Side-chain swaps in a nanobody against a Bacteroidota acylphosphatase

The starting design was a 125-residue nanobody, modelled against an acylphosphatase from Bacteroidota. All structures and outcomes here are computed predictions, with no experimental test behind them.

Target: MTALQITISGRVQGVGFRYYIFRAAQELRIKGIIKNLPDGKVYIEAEGDPQNIEIFLEKCREGPPLAYVTHIHITECLPSGYNDFRVAYGY

Starting nanobody: EVQLVESGGGLVQPGGSLRLSCAASGFNVRLWAIAWFRQAPGKEREGVSGIRLLDDTIYYADSVKGRFTISSDNAKNTVYLQMNSLRPEDTAVYYCARLVTNDLSTLTPEQVRYWGKGTLVTVSS

Predicted starting complex, target first:
Amino acid sequence: MTALQITISGRVQGVGFRYYIFRAAQELRIKGIIKNLPDGKVYIEAEGDPQNIEIFLEKCREGPPLAYVTHIHITECLPSGYNDFRVAYGY
Amino acid sequence: EVQLVESGGGLVQPGGSLRLSCAASGFNVRLWAIAWFRQAPGKEREGVSGIRLLDDTIYYADSVKGRFTISSDNAKNTVYLQMNSLRPEDTAVYYCARLVTNDLSTLTPEQVRYWGKGTLVTVSS
């Protein structure tokens, strides 16, 4: 079990990013949450199998067609025990 | 299982060069922040250089800028430290490390999630 806090910078809000990541999380059995931050970044907490977490990070780097990722900050953390992957609205 | 295995240390004359290798297993070096630390006798471990390939960021400590180059070979899952113009004060055990975060603005031992075993570099005339 690997758990990450991920912050993504770039053109990542208003481009379908959260839906794109939600779909990737479902396919990879990643649990957690994704939300937009007030400063224009996207924040994710993700936990899952170590190999699937690495594939999930690749998805975060790629983003959907209209997105442009300039920076990804990651921090390993203890799992929070999420049962699903959610899209949070607001901040 | 995450493992980091350093190699390439040895005895070298001042002004010489060495290339250190860090072979990683259990994770992709491309996705994480990997750094080199060193520890001279009687001193604390200090950060030397770090690389974050996910967004192409590289860090060098001031004491090694222009002399050391960090790089990676993602196909071999290996990070390298090319050390040129070596000086006696570069004598230390060099450690490969995977960081808990990918912040490379400074490198401290508290940022390390996994340490390698270390490889000794001795620079002496």

The nanobody sat across a helix and a neighbouring strand of the target. CDR1 met the helix at target E54 and E58, CDR2 reached target R61, H71 and I72, and CDR3 ran along the strand as far as target E76. Numbering is sequential along each chain, not by an antibody scheme. Every swap was in the nanobody, and each design was built on and compared with the best so far, the template.

The first swap was L54->S, at a CDR2 leucine that lay against target R61 and I72 and hydrogen-bonded to R61 through backbone. It was expected to make little difference. Serine only grazed R61, and two CDR1 contacts with target E54 went, so the leucine's packing seemed dispensable.

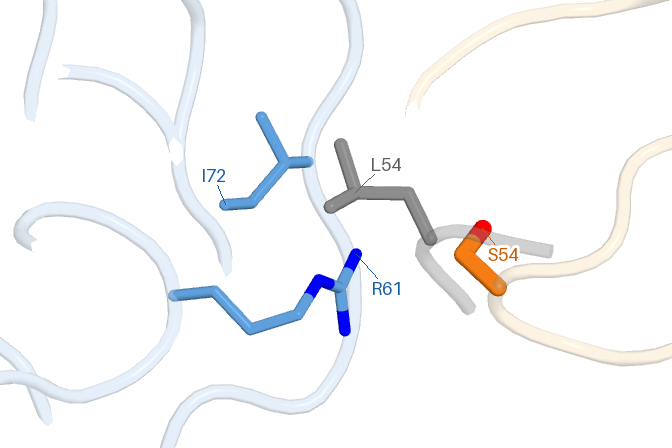
L54->S near target R61 and I72, with the old side chain gray, the new one orange and target residues blue. Dashes in these pictures mark polar contacts in a single prediction; a bond that most other predictions lack is treated as absent in the text.

L54->A trimmed the same leucine to a methyl group. The predicted result was again level with the template. Alanine hardly reached R61, and the nanobody's N28 moved its hydrogen bond from target E54 to E58.

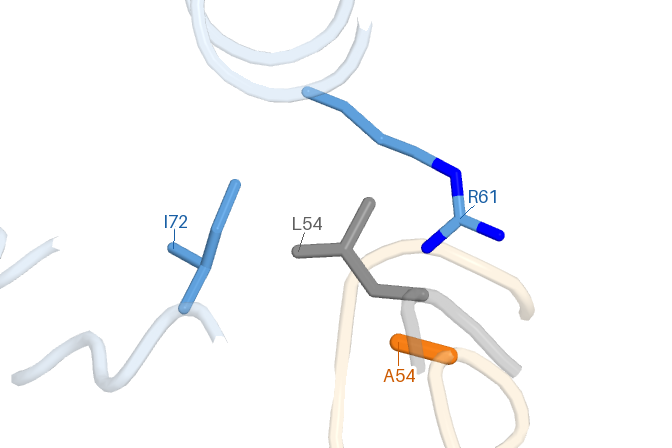
L54->A near target R61 and I72.

N102->L replaced a CDR3 asparagine that hydrogen-bonded to the backbone of target I72 and I74 and rested on H73 and I74. This was expected to hurt badly, and the complex could not be modelled with confidence. Leucine is similar in size but lacks the amide that probably fastened the loop to the strand.

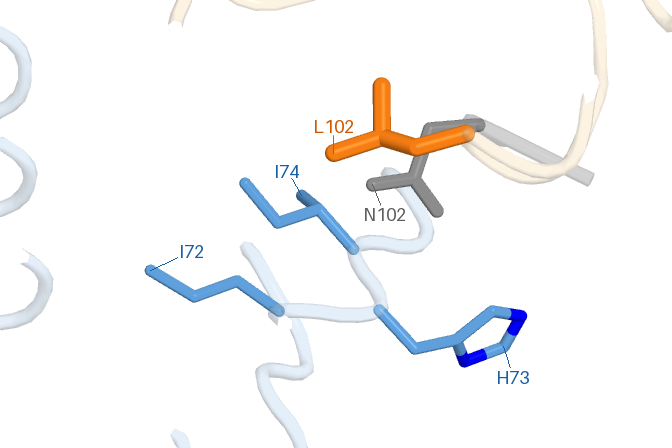
N102->L beside target I72, H73 and I74.

L54->I put an isomer in place of the leucine against target R61 and I72. It was expected to hurt. Isoleucine kept both packing contacts, but the backbone bond to R61 went, as did the bond from nanobody W32 to target E54. Since smaller residues were tolerated, branching near the backbone may have been the trouble.

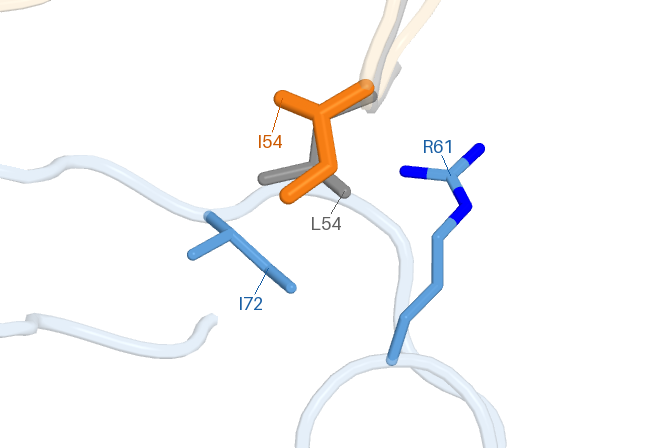
L54->I beside target R61 and I72.

L31->F + N102->L combined the strand-facing swap with a ring at L31, which had leaned on target E54 and E58. The pair was expected to hurt severely and gave no reliable placement. N102->L had done that alone, so the phenylalanine could not be judged.

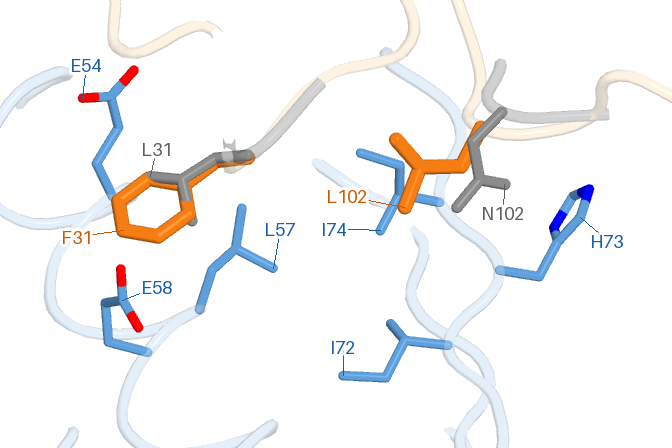
L31->F + N102->L laid onto the template's pose, with target E54, E58 and I72 to I74.

R98->Y removed a CDR3 salt bridge to target E76. The swap was expected to hurt greatly, and the docking became uncertain. A neutral ring cannot supply the positive charge that this glutamate probably favored.

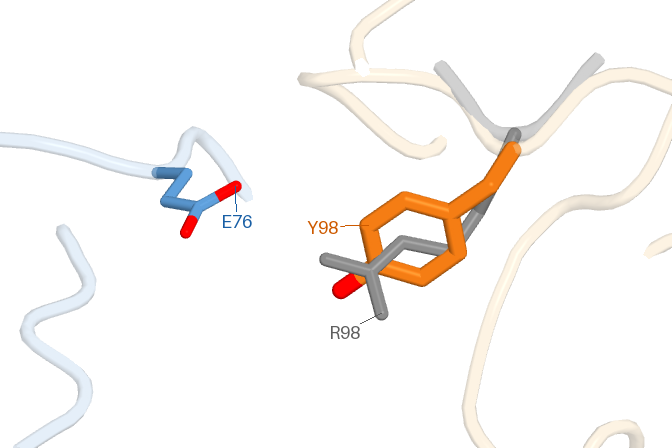
R98->Y beside target E76.

R98->W + T101->G changed that arginine along with a threonine bonded to the backbone of target I74. This too was expected to hurt heavily, with no dependable complex. The lost charge, the lost hydroxyl or a floppier loop could each have contributed.

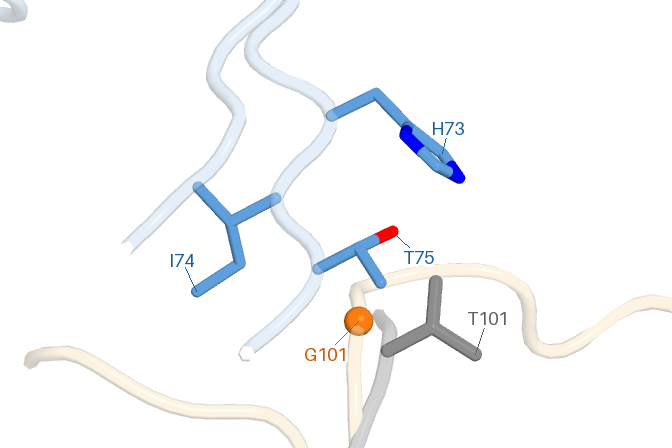
T101->G laid onto the template's pose, with target H73, I74 and T75.

R30->K exchanged the CDR1 arginine that formed a salt bridge with target E58. No real change was expected. Lysine kept the bridge, as its charge would suggest, although nanobody V100 stopped packing against target E76.

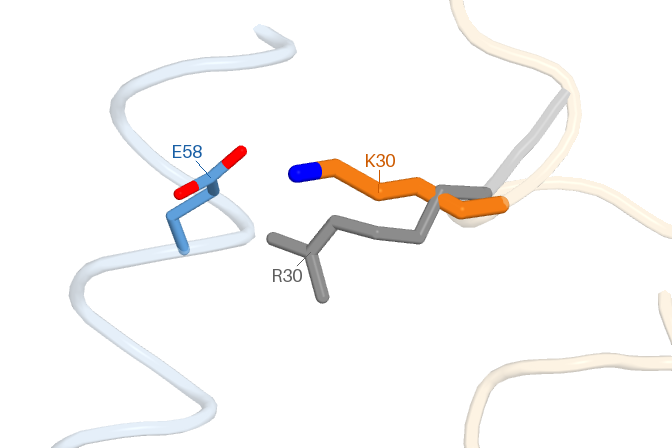
R30->K beside target E58.

L53->K altered a CDR2 leucine with no lasting hold on the target. It was expected to help, and became the template. The lysine made no stable contact either, and the only gain was nanobody N28 settling against target E54, so the contacts left the benefit largely unexplained.

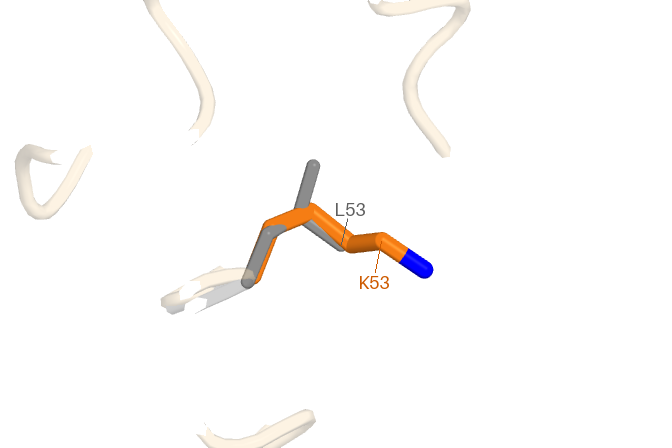
L53->K, with no target residue close enough to draw.

R30->N + D55->N neutralised the arginine paired with target E58 and an aspartate that lay on target H71 and hydrogen-bonded to it. Together they were expected to help, and both were carried forward. N30 left the target, and N28 lost side-chain contacts with E54. N55 stayed on H71 but now bonded to the backbone of target I72. An amide can donate a hydrogen bond where a carboxylate cannot, which may have mattered, though neither swap was tried alone.

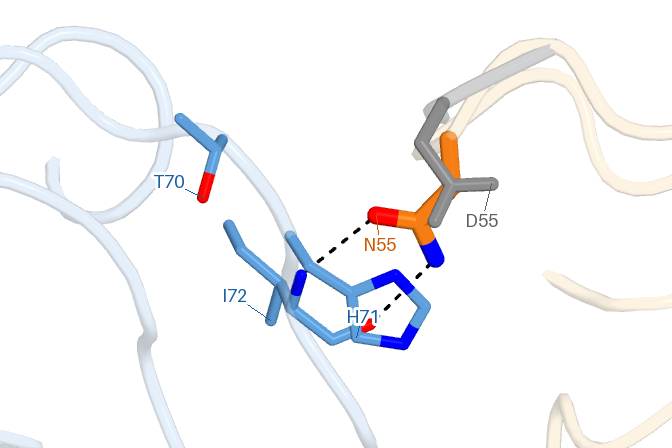
D55->N beside target T70, H71 and I72.

D103->E lengthened a CDR3 aspartate that just brushed target H73. This was expected to hurt. Glutamate brushed H73 in the same way, and the contacts offered no explanation.

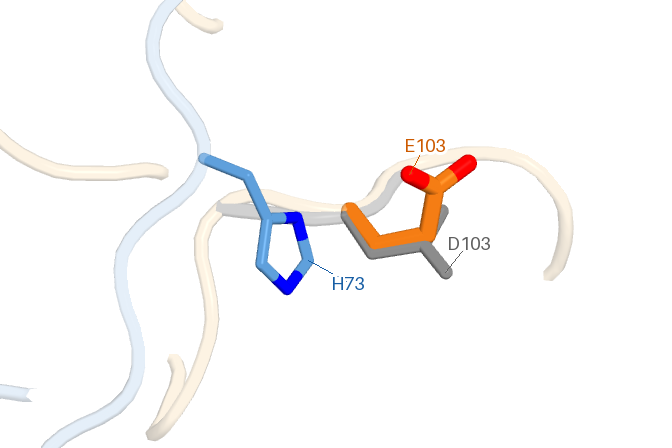
D103->E near target H73.

W32->K + T101->Y changed a CDR1 tryptophan that covered target L4, I74 and E76 and bonded to E54, plus the threonine, by then bonded to target H73, T75 and the I74 backbone. The pair was expected to hurt a great deal, leaving no trustworthy arrangement. Lysine would cover nonpolar surface poorly and tyrosine might crowd the strand, but the blame could not be divided.

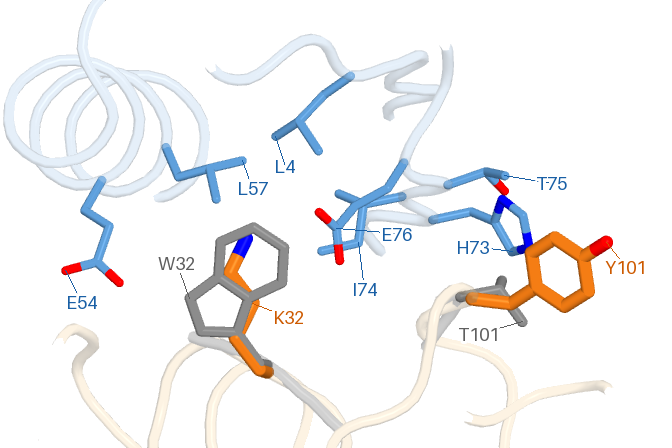
W32->K + T101->Y laid onto the template's pose, with target L4, E54, L57 and H73 to E76.

R52->A cut back a CDR2 arginine that only skimmed target H71. It was expected to help substantially, and became the template. Alanine held no contact itself, but nanobody N55 gained a hydrogen bond to H71. Removing the long, charged side chain may have let its neighbour settle.

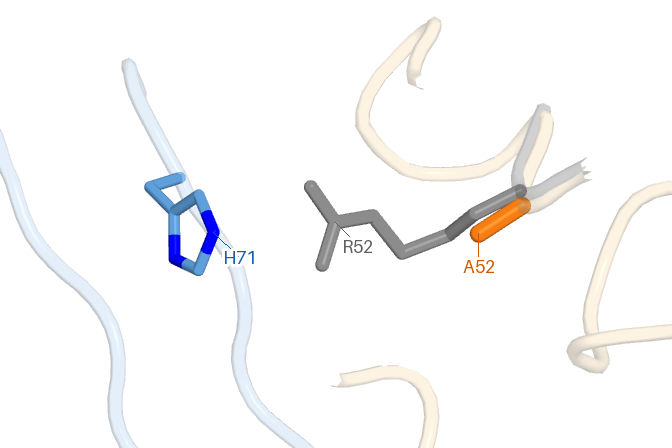
R52->A near target H71.

L99->D put an acid at a CDR3 leucine in marginal contact with target E76. It was expected to hurt markedly. The aspartate stayed off the target, and although nanobody T101 gained packing on T75, it lost its bond to the I74 backbone. L31 also came off target E58, and W32 lost its bond to E54. The leucine may have supported the loops, or the new charge may have been unwelcome near E76.

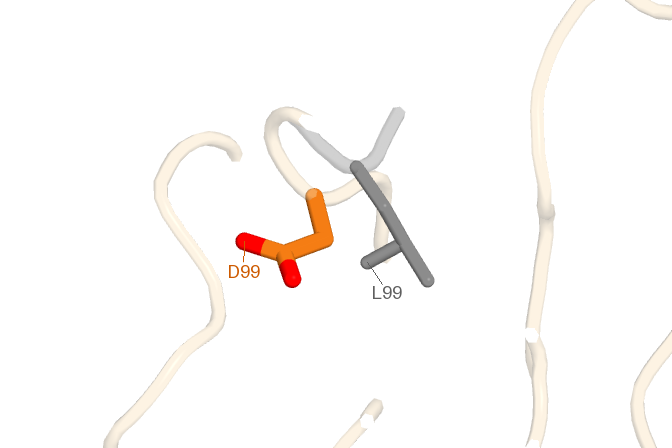
L99->D, with no target residue close enough to draw.

R113->S shortened a second CDR3 arginine, which lay against target E76 and formed a salt bridge with it. The effect was expected to be neutral. Serine hydrogen-bonded to E76 instead, which apparently sufficed with R98 still present.

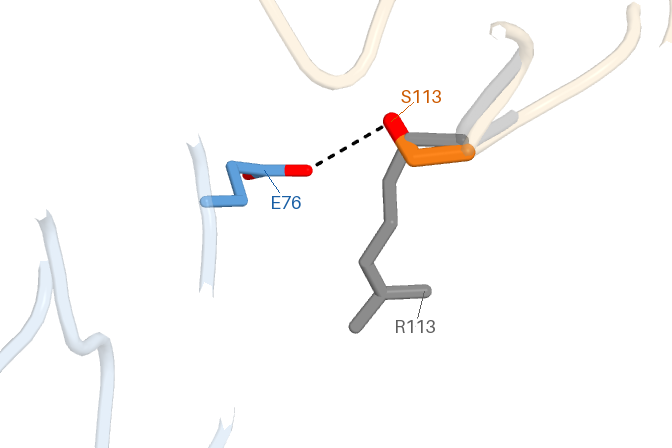
R113->S beside target E76.

F27->Y added a hydroxyl to a CDR1 phenylalanine at the edge of contact with target E54. The addition was expected to hurt. Tyrosine approached E54 just as faintly, and no change in contacts accounted for the loss.

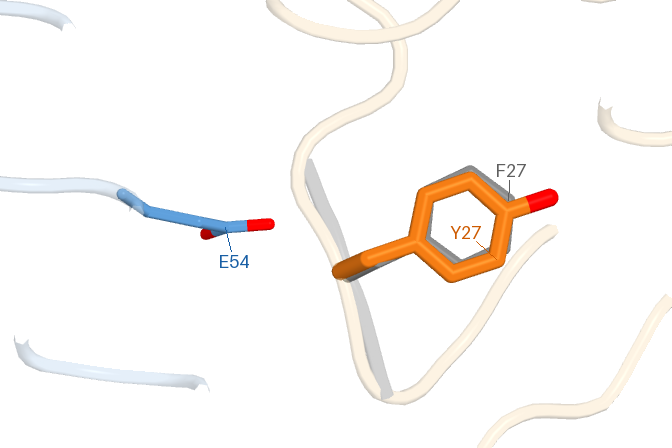
F27->Y near target E54.

N102->H replaced the asparagine bonded to the backbone of target I72 and I74. It was expected to hurt sharply. Histidine kept the main-chain bond and packing with I74 but lost the side-chain bonds and the contact with H73, while nanobody W32 and T101 both let go of I74. Taken with the leucine result, this suggested that the site needed the amide's particular geometry.

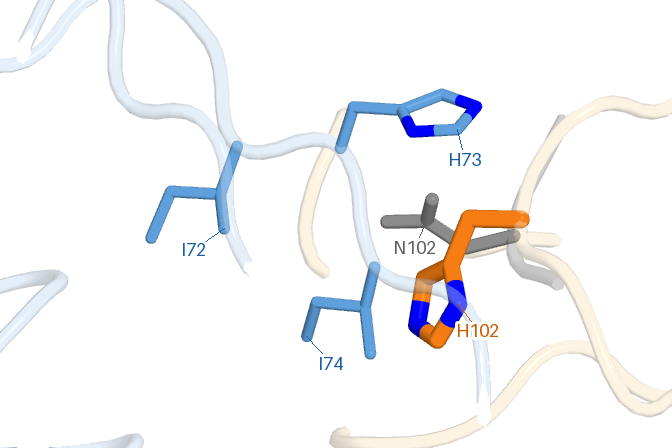
N102->H beside target I72, H73 and I74.

W32->Y + R98->Y put tyrosines in place of the tryptophan over target L4 and I74 and the arginine paired with target E76. The design was expected to hurt. Y32 lay against target L4, E54, L57 and I74 but lacked the hydrogen bond to E54, while Y98 touched and hydrogen-bonded to E76. Losing the salt bridge was a plausible cost. The drop was milder than for R98->Y alone, but the template had changed too, so Y32 could not be credited with a rescue.

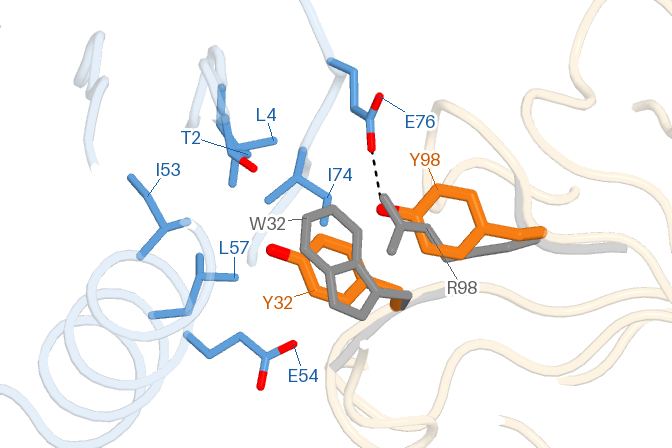
W32->Y + R98->Y with target L4, E54, L57, I74 and E76.

The best design overall carried R30->N + R52->A + L53->K + D55->N. It was predicted to be far better than the start, with a confidently modelled interface.

Final nanobody: EVQLVESGGGLVQPGGSLRLSCAASGFNVNLWAIAWFRQAPGKEREGVSGIAKLNDTIYYADSVKGRFTISSDNAKNTVYLQMNSLRPEDTAVYYCARLVTNDLSTLTPEQVRYWGKGTLVTVSS

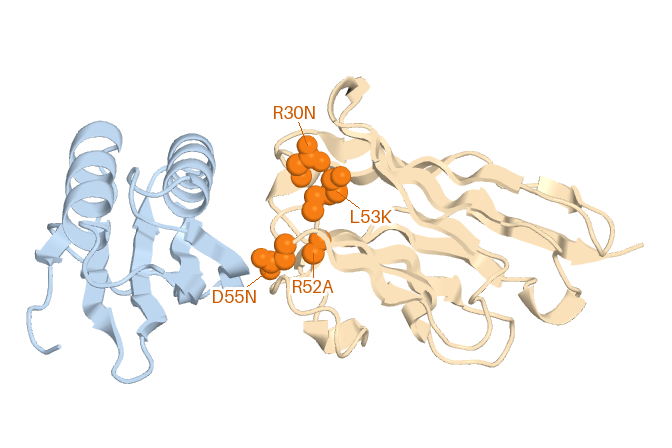
The final complex, with the target pale blue, the nanobody pale orange and the changed side chains as orange spheres.

The predictions favored a binder that hydrogen-bonds along the target strand from H71 to E76. The clearest needs were asparagine at nanobody position 102, for the backbone of target I72 and I74, and arginine at 98, for target E76. T101 on the strand and W32 over target L4 and I74 also looked worth keeping, though they were changed only in pairs. In CDR2, the predictions favored a small residue at 52, lysine at 53 and asparagine at 55, the last adopted together with N30. The salt bridges from 30 and 113 and the bulk at 54 appeared optional. They disfavored leucine or histidine at 102, aromatics at 98, aspartate at 99 and isoleucine at 54, as well as the seemingly mild tyrosine at 27 and glutamate at 103.